# Side-chain changes in a minibinder for a histidine phosphatase

The target was a histidine phosphatase family protein from Oscillospiraceae.

Target sequence: MKRIITLQHCQSEQHINGMMGGWNDWELTKLGFEQARRIGERLGAELKGQSVKIYSSDLKRAAHTAAPLAERLGVEVEYRKELREKNFGPAVMGKSQEWYREHCDNFGDNIDERCMPGAETKREIYERLMPLCEEMLGRPEDTLVLVSHGGALSVWNVVWLGLPPEVMNTCGIFGKAGTVGEFNIYEGWERRIVRAGDLSYIRD

Starting binder: SDELGLTKDEIQDILDEAMKVFLKNDSVELGKEVIKELVAADPNATDASYELILKEFDNAVAYERGENEFAHQ

This is the structural model for those sequences.
Amino acid sequence: MKRIITLQHCQSEQHINGMMGGWNDWELTKLGFEQARRIGERLGAELKGQSVKIYSSDLKRAAHTAAPLAERLGVEVEYRKELREKNFGPAVMGKSQEWYREHCDNFGDNIDERCMPGAETKREIYERLMPLCEEMLGRPEDTLVLVSHGGALSVWNVVWLGLPPEVMNTCGIFGKAGTVGEFNIYEGWERRIVRAGDLSYIRD
Amino acid sequence: SDELGLTKDEIQDILDEAMKVFLKNDSVELGKEVIKELVAADPNATDASYELILKEFDNAVAYERGENEFAHQ
């Protein structure tokens, strides 16, 4: 049975300093590195002896969340831009969330809205994740791990379930820093979300 | 700024202790008590450093509770 594990990156600098995330390449916080280490220890122990492929966003906070797990399993990480967070456009690079609220009258919540010039829409994120999902279903490994960001993973949940992207105009499934998700195909036909919002890997 | 009296690392350490207590107990009050106690114990801490740590703690809590519109970044 093919299994997909998602890992939302751990606490990072924009979670505390009030700055915009997206493609701003913020690092994990000190606590975030500790959280990543705990995931690598605990999830790595669960996956030991399995055939595992790891994909990660190439942004630092995701890559450094993936690193302890990859090291423990002795597997290389394949970095994929498709797993990056939403691009908010060039105008928000280096900007605070307060600046954004003062200069932007929408957050791109409608799937076809761009919140700022050059920003991605949610539909475009859906479109970049669909081919990756099909590629992964063709992989020989028993378990695939995707290390990504909250916005991108909320779209991943819709892609996985085969739902039309328009459902994201009214609903979503979101995690938090350090969340583990689990997905499988039951009896060769039913795509399932087996776990969502599992924070047990970073908690005592 | 010069008004903080604490280094970035010292501020981060206090914040991390408060976050650990918050995450373990799901209690904002306990997290803020930790901040108050650690700031009071540090002779270099100032009102400015206390207010910054409280602000960063509130940001982190809002993120963890999904109360920040950017919480999933």

All structures and outcomes here were predicted rather than measured, and real binding may differ.

## Step 1: Glu64Lys/Phe70Met

We begin with Glu64Lys/Phe70Met, which was predicted to destabilize the complex severely. Glu64, in binder helix 3, had hydrogen-bonded through its backbone to target Lys176. Phe70, in the binder's tail, had rested against target Met20, Gln97, Tyr100 and Phe107. The variant could not be placed reliably, so its contacts remained unknown.

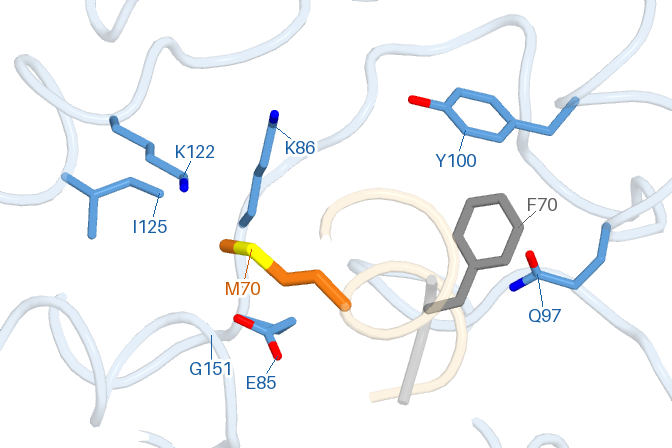
Phe70Met is shown near target Gln97 and Tyr100, with the old side chain gray, the new one orange and target residues blue. These views use one predicted model apiece and draw its polar contacts as dashes; the text follows the consensus of the predictions, so the two can differ.

## Step 2: Asp13Leu/Gln73Ile

The predicted effect of Asp13Leu/Gln73Ile was neutral, so the start remained the working design. In helix 1, Leu13 replaced a salt bridge to target Lys30 with packing. At the tail's tip, Ile73 still touched target Phe88 but lost the hydrogen bonds to His9, Gln14, Gly21 and Gly22.

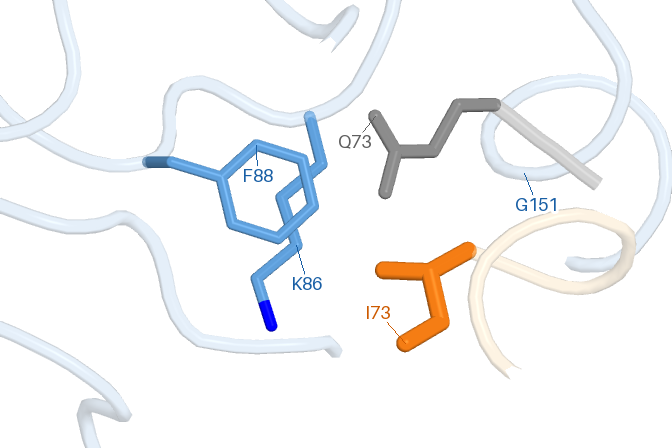
Gln73Ile appears beside target Phe88, with the old binder overlaid on the new pose.

## Step 3: Asn59Ser/Tyr63Thr

Asn59Ser/Tyr63Thr was predicted to bind far more weakly. From helix 3, Asn59 had hydrogen-bonded to the backbone of target Ile16, and Tyr63 to target His15. Shorter side chains may have failed to reach, though no trustworthy arrangement emerged to confirm that.

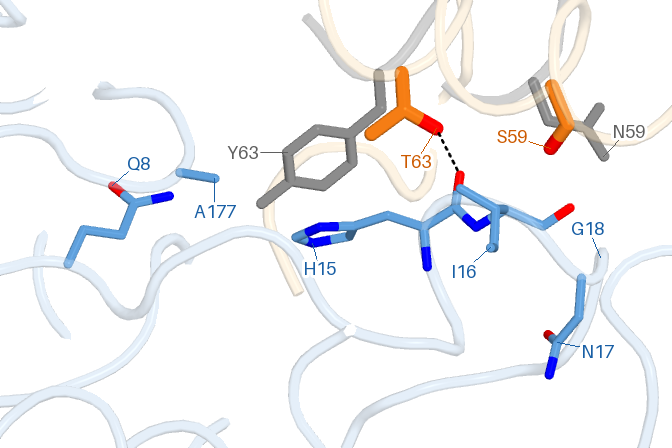
Asn59Ser/Tyr63Thr is shown with target His15 and Ile16.

## Step 4: Asn59Arg/His72Phe

Asn59Arg/His72Phe had a negative predicted effect. Arg59 kept the bond to target Ile16 and spread onto Asn17 and Gly18. In the tail, Phe72 stayed against target Phe174 but lost histidine's backbone bonds to Gly150 and Gly151. Neither change could be blamed alone.

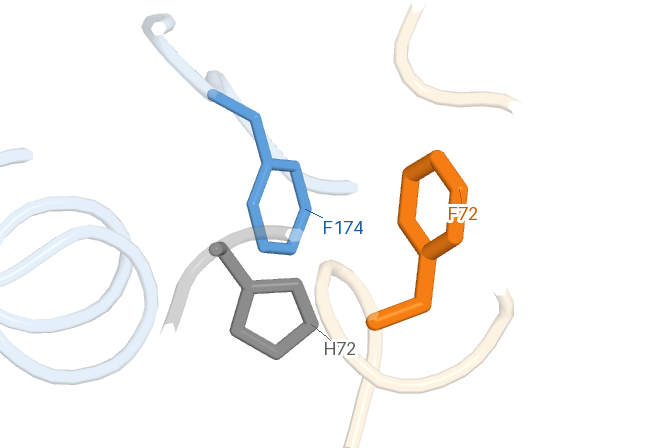
His72Phe appears beside target Phe174, with the old binder overlaid on the new pose.

## Step 5: Lys8Tyr/His72Met

With Lys8Tyr/His72Met, predicted binding hardly moved. In helix 1, Tyr8 hydrogen-bonded to target Glu13, which lysine had only grazed. Met72 retained target Phe174 but not the bonds to the two glycines.

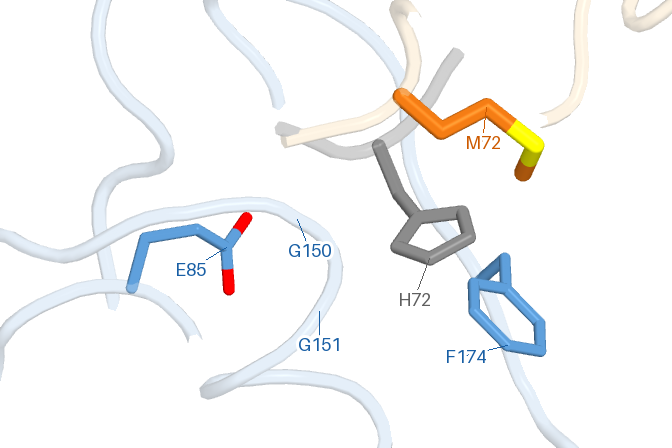
His72Met is shown among target Gly150, Gly151 and Phe174.

## Step 6: Glu69Pro/His72Phe

Glu69Pro/His72Phe was predicted to leave stability about unchanged. Proline removed the tail's salt bridge to target Arg101, while Phe72 held on to target Gly151 and Phe174. New hydrogen bonds from binder Gln12, Tyr63 and Ala71 may have compensated.

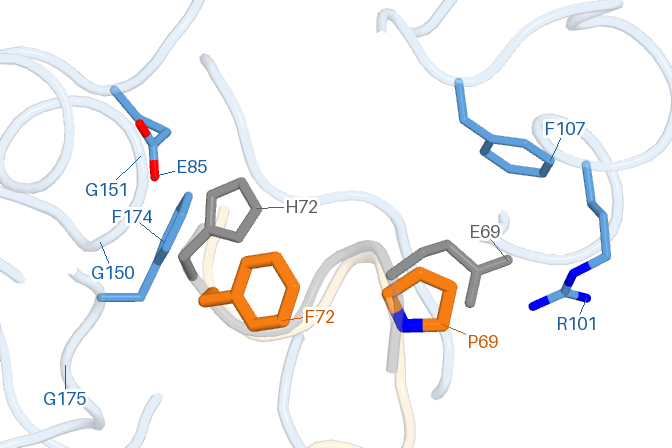
Glu69Pro/His72Phe is shown with target Arg101, Gly151 and Phe174.

## Step 7: Asp13Ser/Gln73Ala

Next came Asp13Ser/Gln73Ala, with a neutral predicted effect. Ser13 met target Lys30 through a hydrogen bond instead of a salt bridge, and Ala73 kept only the packing against target Phe88. As in step 2, glutamine's many polar contacts appeared dispensable.

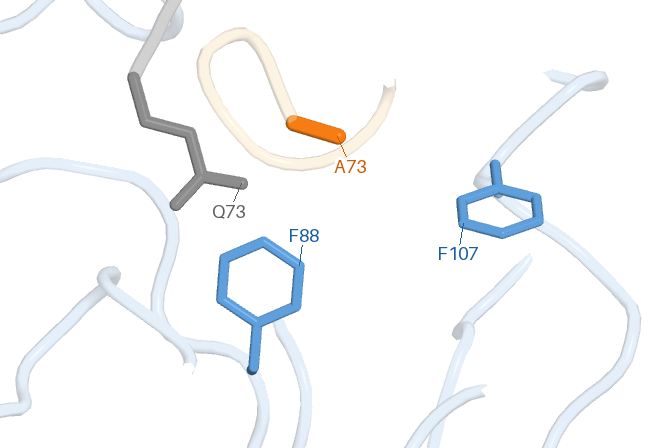
Gln73Ala appears near target Phe88 and Phe107, with the old binder overlaid on the new pose.

## Step 8: Glu56Met/Glu69Phe

Glu56Met/Glu69Phe was predicted to bind more weakly. In helix 3, Met56 lay against target Ile16 as glutamate had. Phe69, however, traded the salt bridge with target Arg101 for faint contact with Tyr100 and Asn106, and binder Phe70 lost target Phe107.

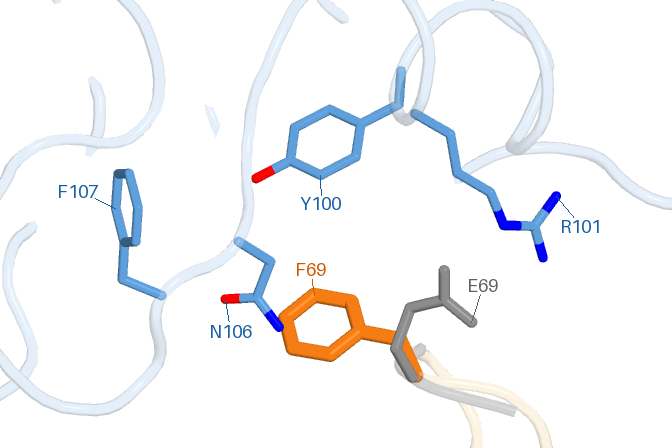
Glu69Phe is shown with target Tyr100, Arg101 and Asn106.

## Step 9: Gln12Leu/Glu69Trp

For Gln12Leu/Glu69Trp, the predicted effect was negative. The binder shifted: Leu12, in helix 1, left target Lys30 and merely brushed Ile16, while Trp69 found no lasting partner. Since proline had been tolerated at 69, aromatic bulk might explain more than the missing salt bridge.

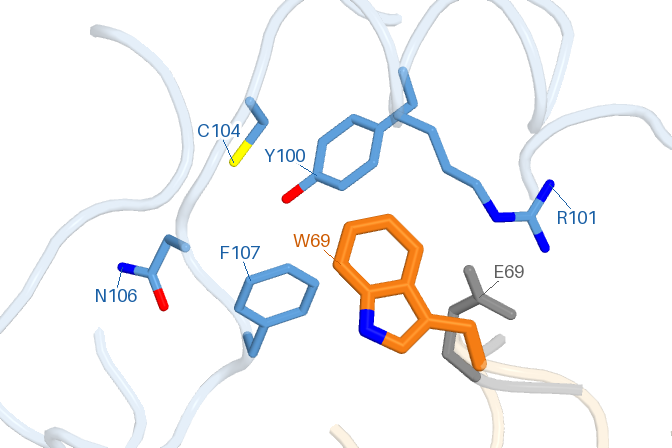
Glu69Trp is shown near target Arg101 and Phe107.

## Step 10: Lys20Gly/Ala60Ser

Lys20Gly/Ala60Ser was predicted to destabilize the complex greatly. Gly20 lost a faint contact with target Leu31, and Ser60, like alanine, skimmed target His15 and Ile16. Those contacts explained little. Both new residues generally favor helices less, so helices 1 and 3 may have suffered.

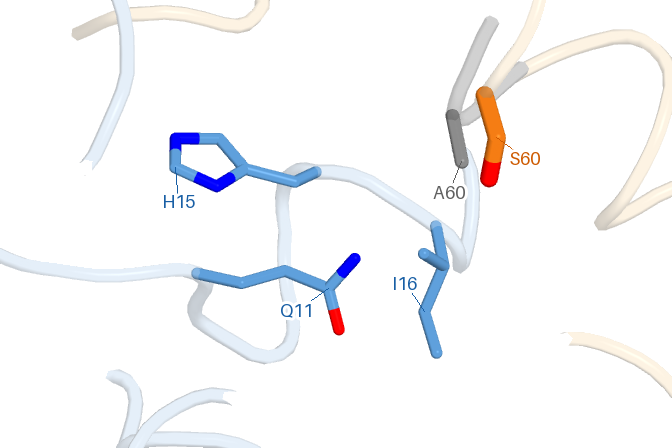
Ala60Ser is shown with target Gln11, His15 and Ile16.

## Step 11: Met19Gln/His72Phe

Met19Gln/His72Phe was predicted to bind more tightly, and became the working design. In helix 1, methionine had scarcely reached target Gln11, whereas the Gln19 amide hydrogen-bonded to it. Binder Asp9 also gained a salt bridge to target Lys30. Phe72 had no stable contact, and its earlier pairings had brought no gain, so Gln19 seemed the likelier contributor, though it was never tested alone.

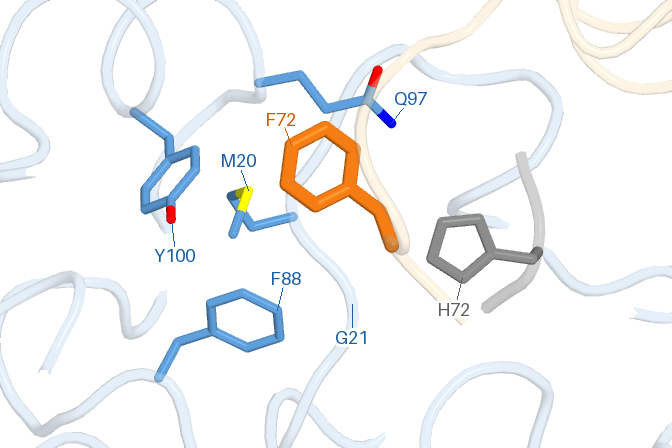
His72Phe appears with target Met20, Phe88 and Tyr100, with the old binder overlaid on the new pose.

## Step 12: Leu15Trp/Phe72Gln

Leu15Trp/Phe72Gln had a strongly negative predicted effect. Yet both positions gained contacts: Trp15, in helix 1, added target Gln11 and Thr29 to Ile16, and Gln72 bonded to target Gly150, Gly151 and Gly175. Binder Asp9 lost its salt bridge, so perhaps the large tryptophan disturbed how helix 1 sat.

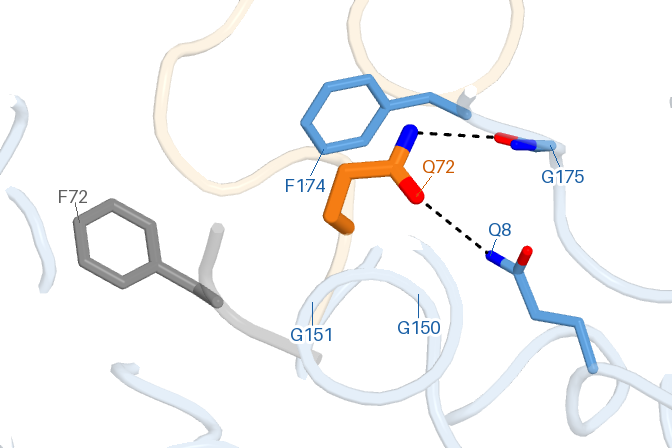
Phe72Gln appears among target Gly150, Gly151 and Gly175, with the old binder overlaid on the new pose.

## Step 13: Asp16Val/Glu64Trp

Asp16Val/Glu64Trp was predicted to stabilize the complex substantially, and both changes joined the working design. In helix 1, Val16 replaced a charge beside target Leu31 and also reached Lys30. Trp64 gave up salt bridges to target Lys176 and Arg203, kept its backbone bond to Lys176, and settled against Ile202. Binder Lys20 also gained a salt bridge to target Glu34. Covering nonpolar target surface with nonpolar side chains plausibly helped, although the two contributions could not be separated.

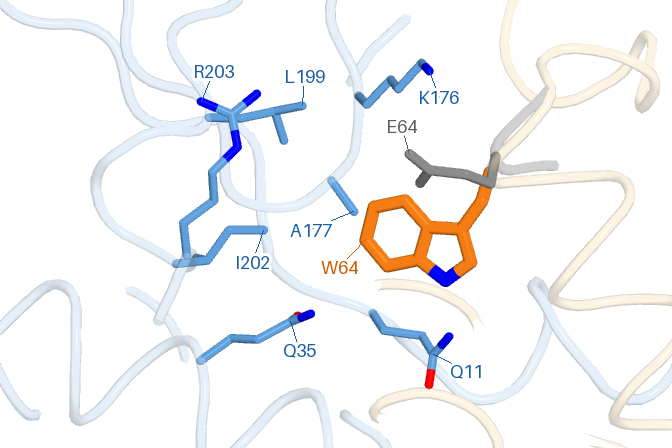
Glu64Trp is shown with target Lys176, Ile202 and Arg203.

## Step 14: Asn59His/Tyr63Gln

Asn59His/Tyr63Gln was predicted to bind about as tightly as the working design, and was not adopted. His59 preserved the bond to the backbone of target Ile16. Gln63 lost target Ala177 but still leaned on His15. Unlike serine and threonine in step 3, these side chains apparently had enough reach.

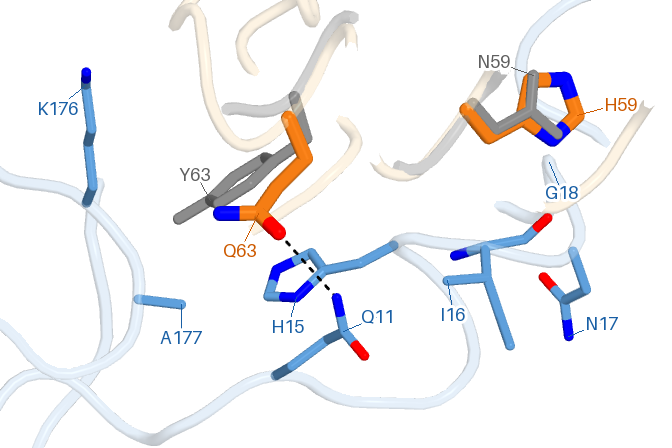
Asn59His/Tyr63Gln is shown with target His15, Ile16 and Ala177.

## Step 15: Lys20Val/Glu56Asp

The predicted effect of Lys20Val/Glu56Asp was negative. Asp56 still touched target Ile16, but Val20 could not pair with target Glu34. New contacts from the tail apparently did not make up the difference.

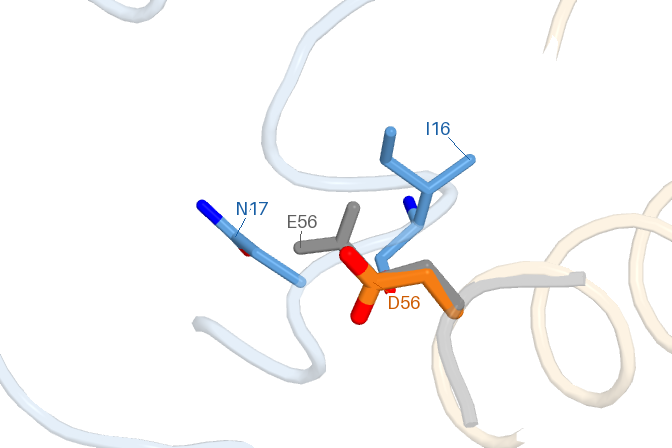
Glu56Asp is shown beside target Ile16 and Asn17.

## Step 16: Lys8Ala/Lys20Tyr

Lys8Ala/Lys20Tyr was predicted to destabilize the complex. Ala8 lost the salt bridge that lysine by then made with target Glu13. Tyr20 lay against target Leu31 and offered Glu34 only a hydrogen bond, so reduced charge pairing was a plausible cause.

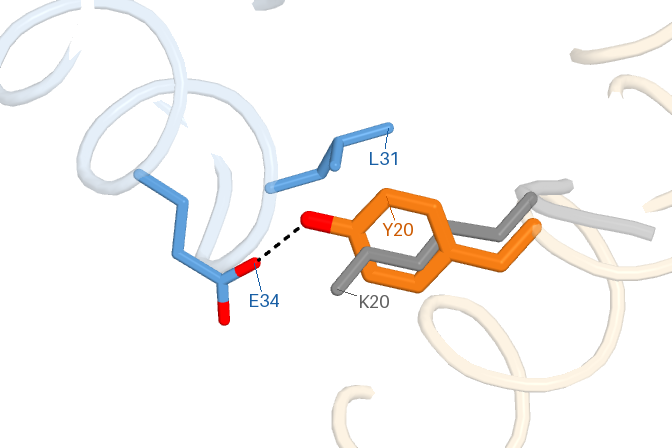
Lys20Tyr is shown with target Leu31 and Glu34.

## What the predictions favored

The best design came from step 13, carried Asp16Val/Met19Gln/Glu64Trp/His72Phe, and was predicted to bind far more tightly than the start, with a confidently modelled interface.

Final binder: SDELGLTKDEIQDILVEAQKVFLKNDSVELGKEVIKELVAADPNATDASYELILKEFDNAVAYWRGENEFAFQ

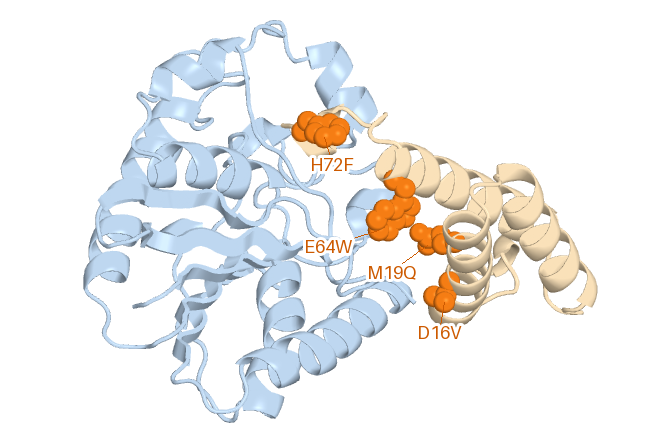
The whole complex is shown with the target pale blue, the binder pale orange and side chains that differ from the start as orange spheres.

So what did this target want? Because changes came in pairs, each preference remained an inference. Along binder helix 1, the predictions favored a small nonpolar residue at 16 against target Leu31, an amide at 19 for target Gln11, and lysines at 8 and 20 facing target Glu13 and Glu34. Binder positions 9, 12 and 13 gathered around target Lys30.

On helix 3, they favored a medium-sized hydrogen-bond donor at 59 for the backbone of target Ile16, enough length at 63 to reach target His15, and a large aromatic at 64 against target Ile202. In the tail, Phe70 covered target Met20, Gln97 and Tyr100, while binder positions 72 and 73 tolerated several side chains.

The predictions disfavored variants that shortened 59 and 63 together, replaced Lys20 or Glu56, or put bulky aromatics at 15 or 69, as well as the pairing Glu64Lys/Phe70Met. Extra hydrogen bonds at the end of the tail were no reliable route to tighter predicted binding.